# Shaping an antibody against an HPP family protein

The target is an HPP family protein from Alcanivoracaceae, or one domain of it: MKRIPAISALMTPFPWHLEASGTVAQARTLMMRQGIHHLPVTDSEHQVIGLVTLAALPDTPDALVDWVETVPCVDAHMRADQVLEMMAESHQSVVVIVHHDRLAGIFTWTDVCERFADHLREPFLPPDGDDAA

The starting binder is an antibody Fv: VH: EVQLQESGPSLVKPSQTLSLTCSVTGDSITDGFWSWIRKFPGNKLEYMGYIAGDRGAEYHPSLKSRISITRDTSKNQYYLQLNSVTTEDTATYYCASLLDFVWGAGTTVTVSS VL: DIVLTQSPATLSVTPGDSVSLSCRASQSVGRDIHWYQQKSHESPRLLIKYASTLQSGIPSRFSGSGSGTDFTLSINSVETEDFGMYFCQQMQGQQLTFGGGTKLEIK

The two are predicted to dock like this:
Amino acid sequence: MKRIPAISALMTPFPWHLEASGTVAQARTLMMRQGIHHLPVTDSEHQVIGLVTLAALPDTPDALVDWVETVPCVDAHMRADQVLEMMAESHQSVVVIVHHDRLAGIFTWTDVCERFADHLREPFLPPDGDDAA
Amino acid sequence: EVQLQESGPSLVKPSQTLSLTCSVTGDSITDGFWSWIRKFPGNKLEYMGYIAGDRGAEYHPSLKSRISITRDTSKNQYYLQLNSVTTEDTATYYCASLLDFVWGAGTTVTVSS
Amino acid sequence: DIVLTQSPATLSVTPGDSVSLSCRASQSVGRDIHWYQQKSHESPRLLIKYASTLQSGIPSRFSGSGSGTDFTLSINSVETEDFGMYFCQQMQGQQLTFGGGTKLEIK
Repeated sequence: MKRIPAISALMTPFPWHLEASGTVAQARTLMMRQGIHHLPVTDSEHQVIGLVTLAALPDTPDALVDWVETVPCVDAHMRADQVLEMMAESHQSVVVIVHHDRLAGIFTWTDVCERFADHLREPFLPPDGDDAA
Repeated sequence: EVQLQESGPSLVKPSQTLSLTCSVTGDSITDGFWSWIRKFPGNKLEYMGYIAGDRGAEYHPSLKSRISITRDTSKNQYYLQLNSVTTEDTATYYCASLLDFVWGAGTTVTVSS
Repeated sequence: DIVLTQSPATLSVTPGDSVSLSCRASQSVGRDIHWYQQKSHESPRLLIKYASTLQSGIPSRFSGSGSGTDFTLSINSVETEDFGMYFCQQMQGQQLTFGGGTKLEIK
């Protein structure tokens, strides 16, 4: 019987993040340079306080904390199927993953699409898969 | 509580593959991030890579062409393979859970003919 | 990619001196800096996590400060057991790097 992995097997680990004391300009610069759309925000204890989304951040001198939105957080041990069900039922396109209450990862609708595309490719491997050397 | 222990050969010849095992007790390797780190003579530390989940291995770019990190969840072990070693790969190798800040005791590997 | 630069490379002091060790990141890492001590023939020992949080069991003479790119490990009144190597470390953006280390040695 196939084992269902924990969300830690599918997530993007150790994501870029900023502390709440940062600025919108810093967040925008980081996200644009790294090509990411979602940025976890942490407090001075490295606990996740929320998320910012690049599309929602104007070019402004404002403090980052004023733009932070709440985000669902799940433990890295949570089964991936349960996380997918929660995202679908609650219409969440992003979840932040924690390990021992510290930021561990991020999992987005893009990750779902990439993982599912990878899954679909597995049945279509060439016959006799590996080349003999 | 979480404990990591490296095992493998202490001497490897140049051009061979270095293979090490990390045995984990006190937690399941299906969760968290399980890494390999080495310390060279001269006390320089180098992160080599990690594994998370079944297929989530990431490697330091300088090693990507010759490193592999894999796992066996039924044994609660993860592994390092480093191909085509040279004397410059002589180091103390550590396995570690960096999210938990727990390190193994380390194993010294000498690459020499 | 993120480079951590530690200075000085070697710091020679007398027990009882107070010292500061520097770690500078090539770009902002927020507070994602951790400090380790490593003595000869031992595994690295976590001292400070997330720039300033003292790890349980570590003497209060150790402290950390900084955010962004500039970080400091301070030792108030160095004791003989404090001599050894000190490393800073970060992990962000799937990049895990260590500084080159500072050797704290007896003068």

The site centres on a largely nonpolar target loop, Met11 to Trp16. Around it lie Arg3 to Leu10, His17 to Glu19, His46, His99, Arg102 and a charged helix carrying Asp111, Glu114 and Arg115.

All structures and binding effects here are model predictions, and experiments might show otherwise. Numbering runs sequentially along each chain. Binder residues are marked heavy-chain or light-chain, and all others belong to the target. Each variant is built on and compared with the baseline, the best design so far.

## 1. Changes in CDR-H1, L1 and L3

Heavy-chain Asp31 grazes Ala6 and Ser8, light-chain Arg31 forms a salt bridge with Glu19, and light-chain Gln95 brushes Trp16. Is heavy-chain Asp31Asn with light-chain Arg31Asn and Gln95Leu better, worse or a tie?

The prediction is a tie, so the baseline stays. Light-chain Asn31 hydrogen-bonds to Glu19, Ser44 and His46, heavy-chain Asn31 bonds to the Ala6 backbone, and light-chain Leu95 makes no lasting contact. The new bonds may offset the lost salt bridge.

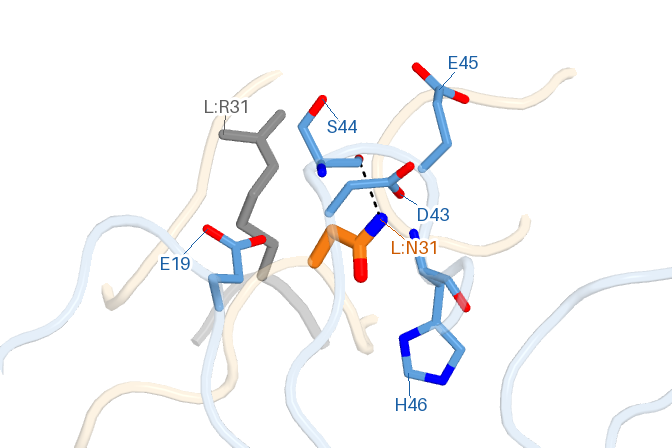
Light-chain Arg31Asn, with the old side chain gray, the new one orange, and target residues including Glu19, Ser44 and His46 blue. Only one of the repeated predictions is pictured each time, with dashes for its possible hydrogen bonds; the text counts only contacts that most of the models share.

## 2. Three neighbours in CDR-H1

Heavy-chain Asp31 and Gly32 skim Ser8, while heavy-chain Phe33 rests on Met11 and Pro13. Are heavy-chain Asp31Met, Gly32Tyr and Phe33Arg together affinity-enhancing, affinity-reducing or affinity-neutral?

They are predicted to be affinity-reducing and are dropped. Heavy-chain Met31 meets Ala6, and heavy-chain Tyr32 reaches His77. Heavy-chain Arg33 keeps Pro13 but trades packing against Met11 for a bond to its backbone. A charge may suit this nonpolar patch less well than a ring.

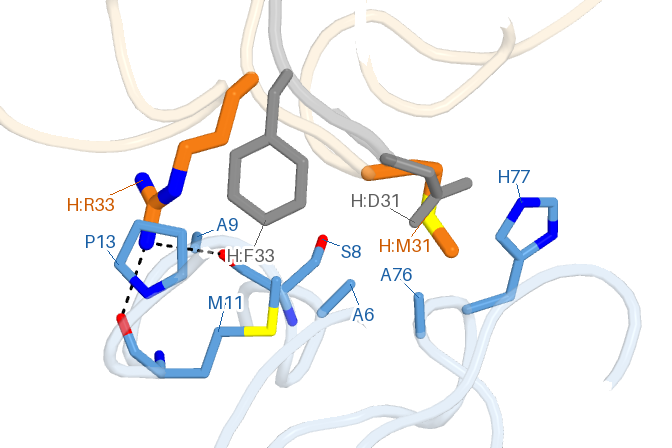
Heavy-chain Asp31Met and Phe33Arg beside target Ala6, Ser8, Met11 and Pro13.

## 3. An isoleucine and two lysines

Heavy-chain Phe33 covers Met11 and Pro13, heavy-chain Arg55 just reaches Glu122, and light-chain Gly93 shares a backbone hydrogen bond with Phe14. Do heavy-chain Phe33Ile and Arg55Lys with light-chain Gly93Lys improve recognition?

No, predicted recognition worsens, and the baseline stands. Heavy-chain Lys55 pairs with Asp111 but sits near the like-charged Arg115, and heavy-chain Ile33 exchanges Met11 for Phe14. Light-chain Lys93 touches Trp16 but loses the backbone bond. Repulsion and a looser hold on the loop could both contribute.

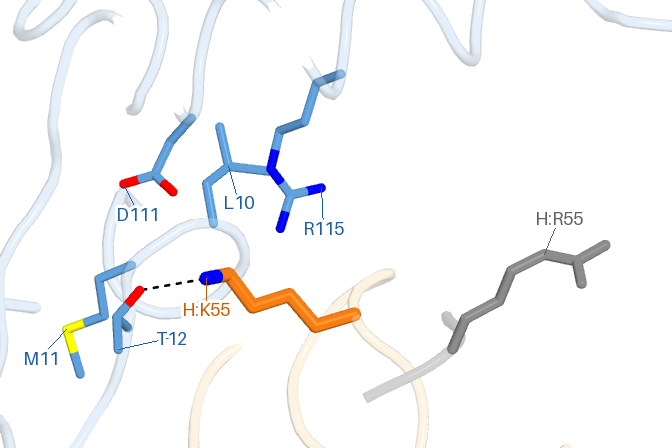
Heavy-chain Arg55Lys near target Thr12, Asp111 and Arg115, with the old binder laid onto the new pose.

## 4. Along CDR-H2

Heavy-chain Asp54 only brushes Ala9, and heavy-chain Ala57 and Glu58 have no stable target partners. What do heavy-chain Asp54Leu, Ala57Pro and Glu58Arg do to affinity?

They raise predicted affinity, and all three enter the baseline. Heavy-chain Leu54 nestles against Pro5 and Leu10 and pairs backbones with Ala9, while the other two still make no lasting contact. Replacing a carboxylate with a hydrocarbon beside nonpolar residues is a plausible reason, though it is not tested alone.

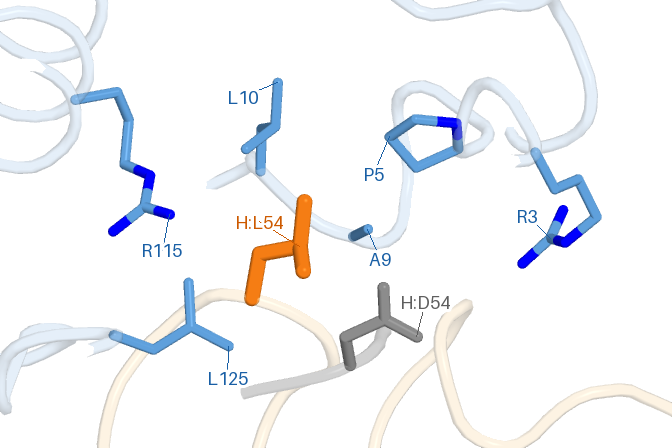
Heavy-chain Asp54Leu beside target Pro5, Ala9 and Leu10.

## 5. Redistributing charge

Light-chain Gln92 and Gln95 both lean on Trp16, the former also holding His17, while heavy-chain Arg58 has no steady contact. How does heavy-chain Arg58Ile with light-chain Gln92Glu and Gln95Arg compare: better, worse or tied?

It is predicted to be worse and is set aside. Light-chain Glu92 keeps its contacts and adds a bond to His17, but light-chain Arg95 leaves Trp16. Light-chain Lys49 also ends up near Arg102. Lost packing and repulsion may outweigh the added bond.

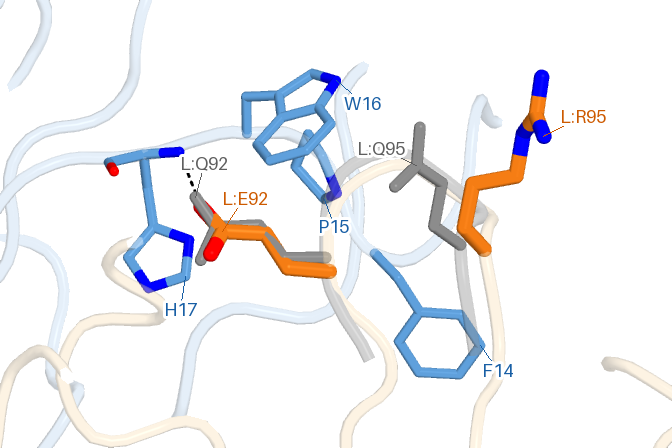
Light-chain Gln92Glu and Gln95Arg beside target Trp16 and His17.

## 6. One glycine out, another in

Light-chain Gly30 grazes Glu19, and light-chain Gln94 lies against Pro13 and bonds to the backbones of Pro13 and Phe14. Would you class light-chain Gly30Val with Gln94Gly as enhancing, reducing or neutral for affinity?

The pair is modelled as affinity-enhancing and joins the baseline. Light-chain Val30 packs against His17 and Glu19, and light-chain Gly94 retains the backbone pairing with Phe14. Valine may fill empty space while glycine lets the loop settle, but their shares cannot be separated.

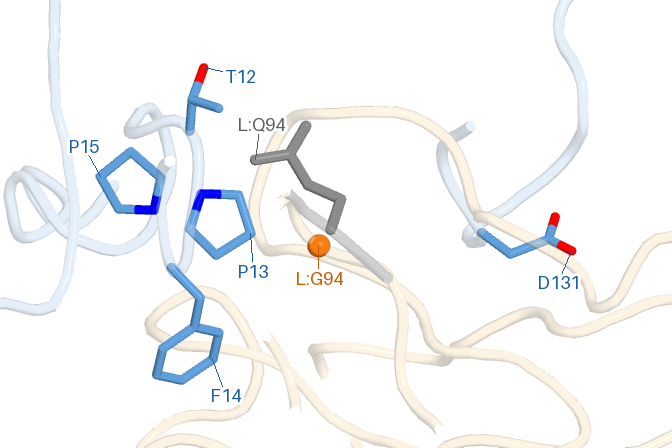
Light-chain Gln94Gly beside target Pro13 and Phe14.

## 7. Replacing two glycines

Heavy-chain Gly53 skims Ala9, and light-chain Gly93 pairs backbones with Phe14. Do heavy-chain Gly53Ala and light-chain Gly93Trp confer better recognition?

No, computed recognition is about the same, and neither is kept. Heavy-chain Ala53 still only skims Ala9. Light-chain Trp93 spreads over Thr12, Pro15, Trp16 and Ile36, while its neighbours switch hydrogen-bond partners. That rearrangement may cancel any benefit from packing.

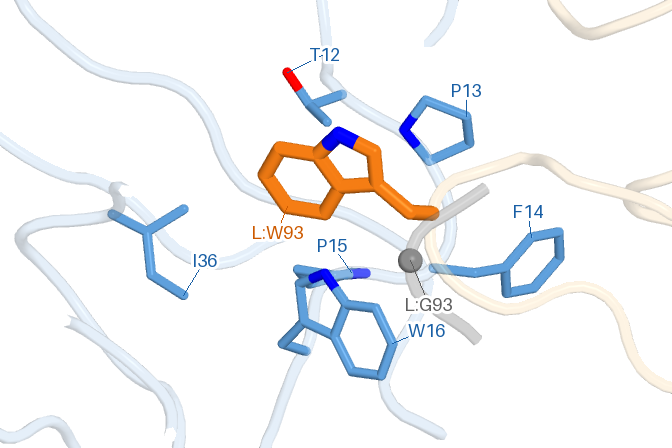
Light-chain Gly93Trp among target Thr12, Pro15, Trp16 and Ile36.

## 8. Changes in CDR-H1 and H3

Heavy-chain Thr30 hydrogen-bonds to Arg3, and heavy-chain Leu99 sits against Met11 and Phe14. What happens to affinity with heavy-chain Thr30Ala and Leu99Arg?

Predicted affinity falls sharply, so the baseline holds. Neither new residue keeps a stable contact, and heavy-chain Ser28 and Asp31 also release Arg3. Arginine probably fits the nonpolar surface poorly, though losing Arg3 may matter too.

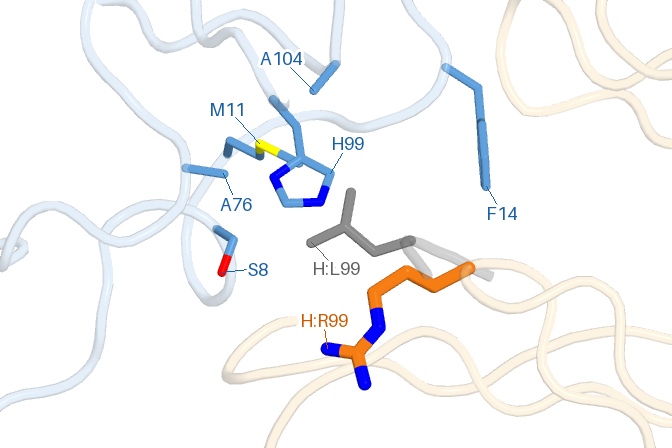
Heavy-chain Leu99Arg near target Met11, Phe14 and His99.

## 9. One ring added, one removed

Heavy-chain Leu99 touches Met11 and Phe14, while light-chain Tyr50 lies against His46 and Arg102. Is heavy-chain Leu99Phe with light-chain Tyr50Asn better, worse or level?

It is far worse in the prediction and is discarded. Heavy-chain Phe99 keeps both partners and adds Ala76, His99 and Ala104, whereas light-chain Asn50 loses Arg102. Aromatic packing against that arginine may be valuable, or the phenylalanine may crowd its site. The contacts alone do not explain so large a drop.

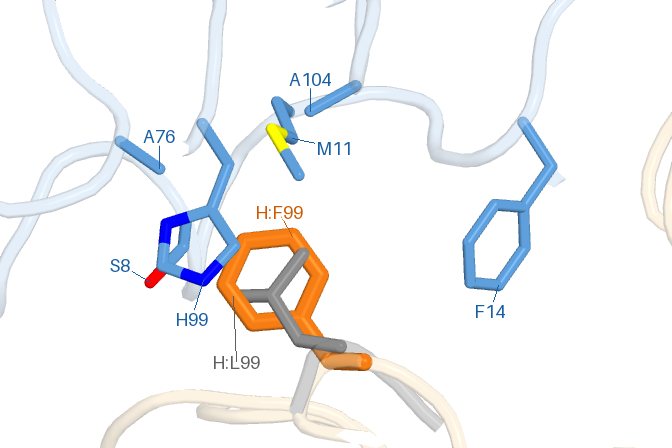
Heavy-chain Leu99Phe among target Met11, Phe14, Ala76, His99 and Ala104.

## 10. All three heavy-chain loops

Heavy-chain Gly32 bonds to Ser8, heavy-chain Arg55 now lies along Leu10 and Met11, and heavy-chain Leu99 meets Met11 and Phe14. Are heavy-chain Gly32Leu, Arg55Tyr and Leu99His enhancing, reducing or neutral for affinity?

The set is computed to be affinity-reducing and is not kept. Heavy-chain Leu32 adds packing against Ser8 and target His99, and heavy-chain Tyr55 reaches Arg115. Heavy-chain His99 touches target His99 but leaves Met11 and Phe14, perhaps because it is too polar for them.

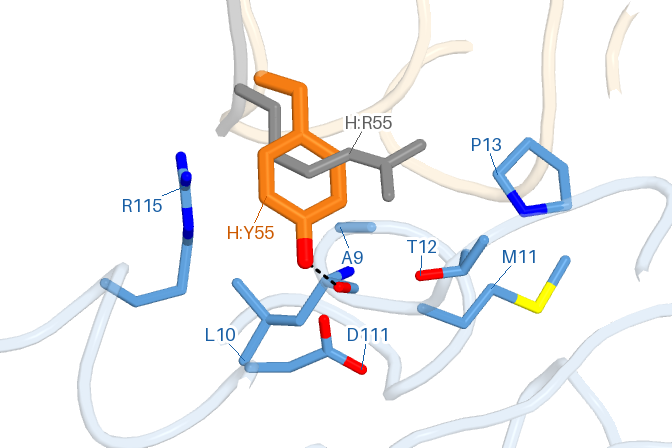
Heavy-chain Arg55Tyr beside target Leu10, Met11 and Arg115.

## 11. Three aromatic side chains

Heavy-chain Arg55 contacts Leu10 and Met11, light-chain Gln92 holds Trp16 and the His17 backbone, and light-chain Gln95 grazes Trp16. Does recognition improve with heavy-chain Arg55His plus light-chain Gln92Tyr and Gln95Phe?

No, predicted recognition is essentially unchanged, and the baseline remains. Heavy-chain His55 bonds to Arg115, and light-chain Tyr92 adds packing against His17. Light-chain Phe95 finds no partner and light-chain Ile2 loses Trp16, so gains and losses may balance.

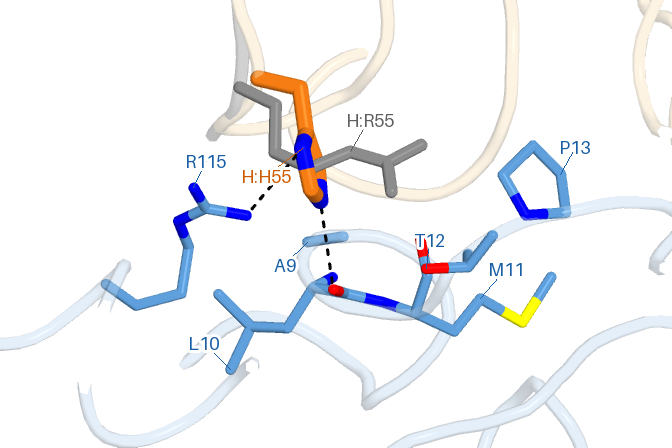
Heavy-chain Arg55His beside target Leu10, Met11 and Arg115.

## 12. Changes in CDR-H2 and L3

Heavy-chain Ala52 makes no lasting contact, while light-chain Gln92 engages Trp16 and the His17 backbone. What do heavy-chain Ala52Arg and light-chain Gln92Tyr do to affinity?

They raise it in the model, and both join the baseline. Heavy-chain Arg52 bonds to the Met11 backbone, light-chain Tyr92 covers Trp16 and His17, and heavy-chain Arg55 gains a salt bridge with Glu114. The same tyrosine appears in the tie of variant 11, which hints that the arginine's reach matters, although the accompanying substitutions differ.

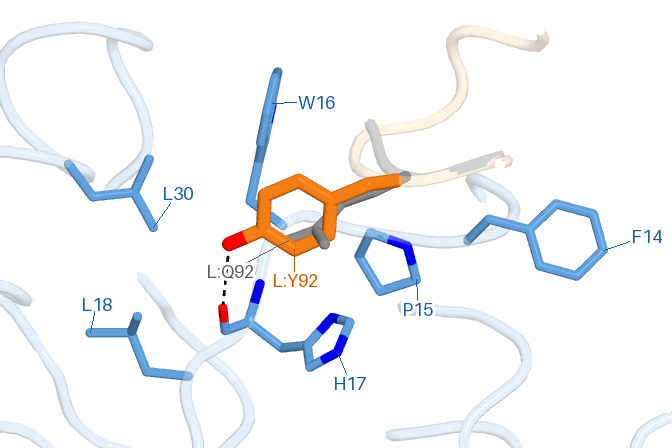
Light-chain Gln92Tyr beside target Trp16 and His17.

## 13. Two glutamates

Heavy-chain Asp100 hydrogen-bonds to target His99, and light-chain Gly93 pairs backbones with Phe14. Would you tag heavy-chain Asp100Glu with light-chain Gly93Glu as better, worse or a tie?

The predicted result is worse, so both are dropped. Heavy-chain Glu100 keeps its bond and light-chain Glu93 adds Thr12, Pro13 and Trp16, but light-chain Gly94 loses its bond to Phe14. That loss, or a charge beside the nonpolar loop, may be responsible.

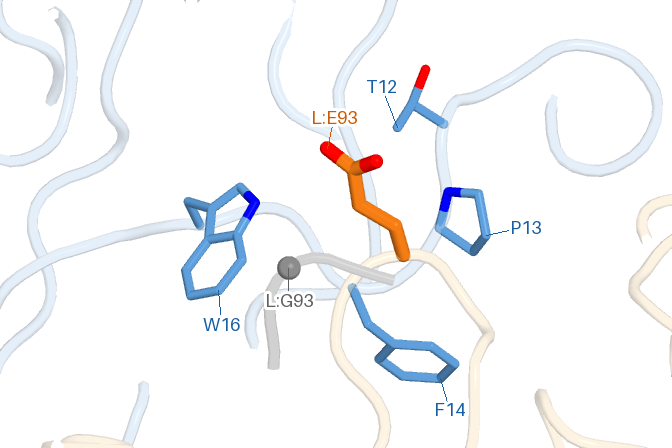
Light-chain Gly93Glu near target Thr12, Pro13, Phe14 and Trp16, with the old binder laid onto the new pose.

## 14. Two leucines and a glycine

Heavy-chain Leu54 rests on Pro5, Ala9 and Leu10, heavy-chain Leu99 now touches target His99, and light-chain Gly93 bonds to Phe14. Are heavy-chain Leu54Phe and Leu99Ile with light-chain Gly93Lys enhancing, reducing or neutral for affinity?

They are predicted to be strongly affinity-reducing, and the baseline stays. Heavy-chain Phe54 and Ile99 keep their partners, and light-chain Lys93 reaches Trp16. However, light-chain Gly94 again loses Phe14, and heavy-chain Thr30 leaves Pro5. Disturbed backbone pairing may contribute, but these modest shifts leave the size of the fall unexplained.

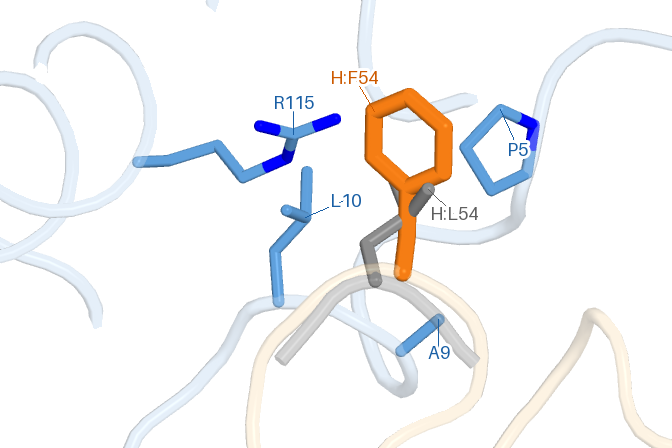
Heavy-chain Leu54Phe beside target Pro5, Ala9, Leu10 and Arg115.

## What this target wants

The best design is variant 12, predicted to bind far better than the start, with a confidently modelled interface. It carries heavy-chain Ala52Arg, Asp54Leu, Ala57Pro and Glu58Arg, plus light-chain Gly30Val, Gln92Tyr and Gln94Gly.

Its sequence is: VH: EVQLQESGPSLVKPSQTLSLTCSVTGDSITDGFWSWIRKFPGNKLEYMGYIRGLRGPRYHPSLKSRISITRDTSKNQYYLQLNSVTTEDTATYYCASLLDFVWGAGTTVTVSS VL: DIVLTQSPATLSVTPGDSVSLSCRASQSVVRDIHWYQQKSHESPRLLIKYASTLQSGIPSRFSGSGSGTDFTLSINSVETEDFGMYFCQQMYGGQLTFGGGTKLEIK

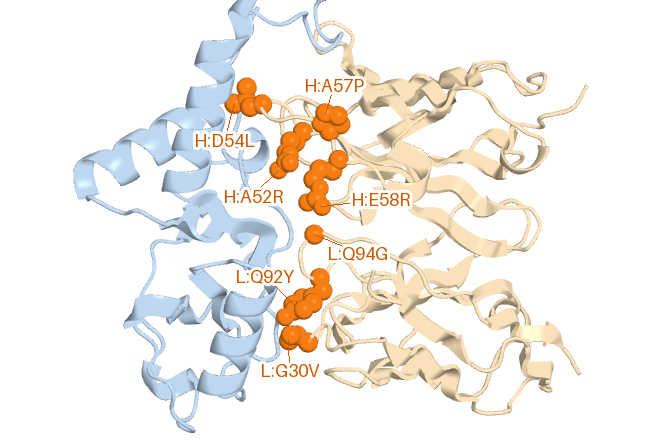
The whole final complex, with the target pale blue, the binder pale orange and side chains that differ from the start as orange spheres.

The predictions favor nonpolar cover for the target's central loop, together with hydrogen bonds to its backbone. Heavy-chain Phe33 covers Met11 and Pro13, heavy-chain Leu98 and light-chain Met91 meet Phe14, and light-chain Tyr92 lies on Trp16 and His17. Light-chain Gly93 and Gly94 and the long heavy-chain Arg52 supply the backbone bonds.

Around that core, they favor aliphatic side chains at heavy-chain 54 and light-chain 30, and an aromatic ring at light-chain 50. Charges suit places with partners: heavy-chain Asp31 with Arg3, heavy-chain Arg55 with Asp111 and Glu114, heavy-chain Asp100 with target His99, and light-chain Arg31 with Glu19.

They disfavor replacing heavy-chain Phe33 or Leu99 and putting either charge at light-chain 93. Every such variant loses predicted affinity, though always alongside other substitutions. Extra bulk and extra contacts are no guarantee of a predicted gain.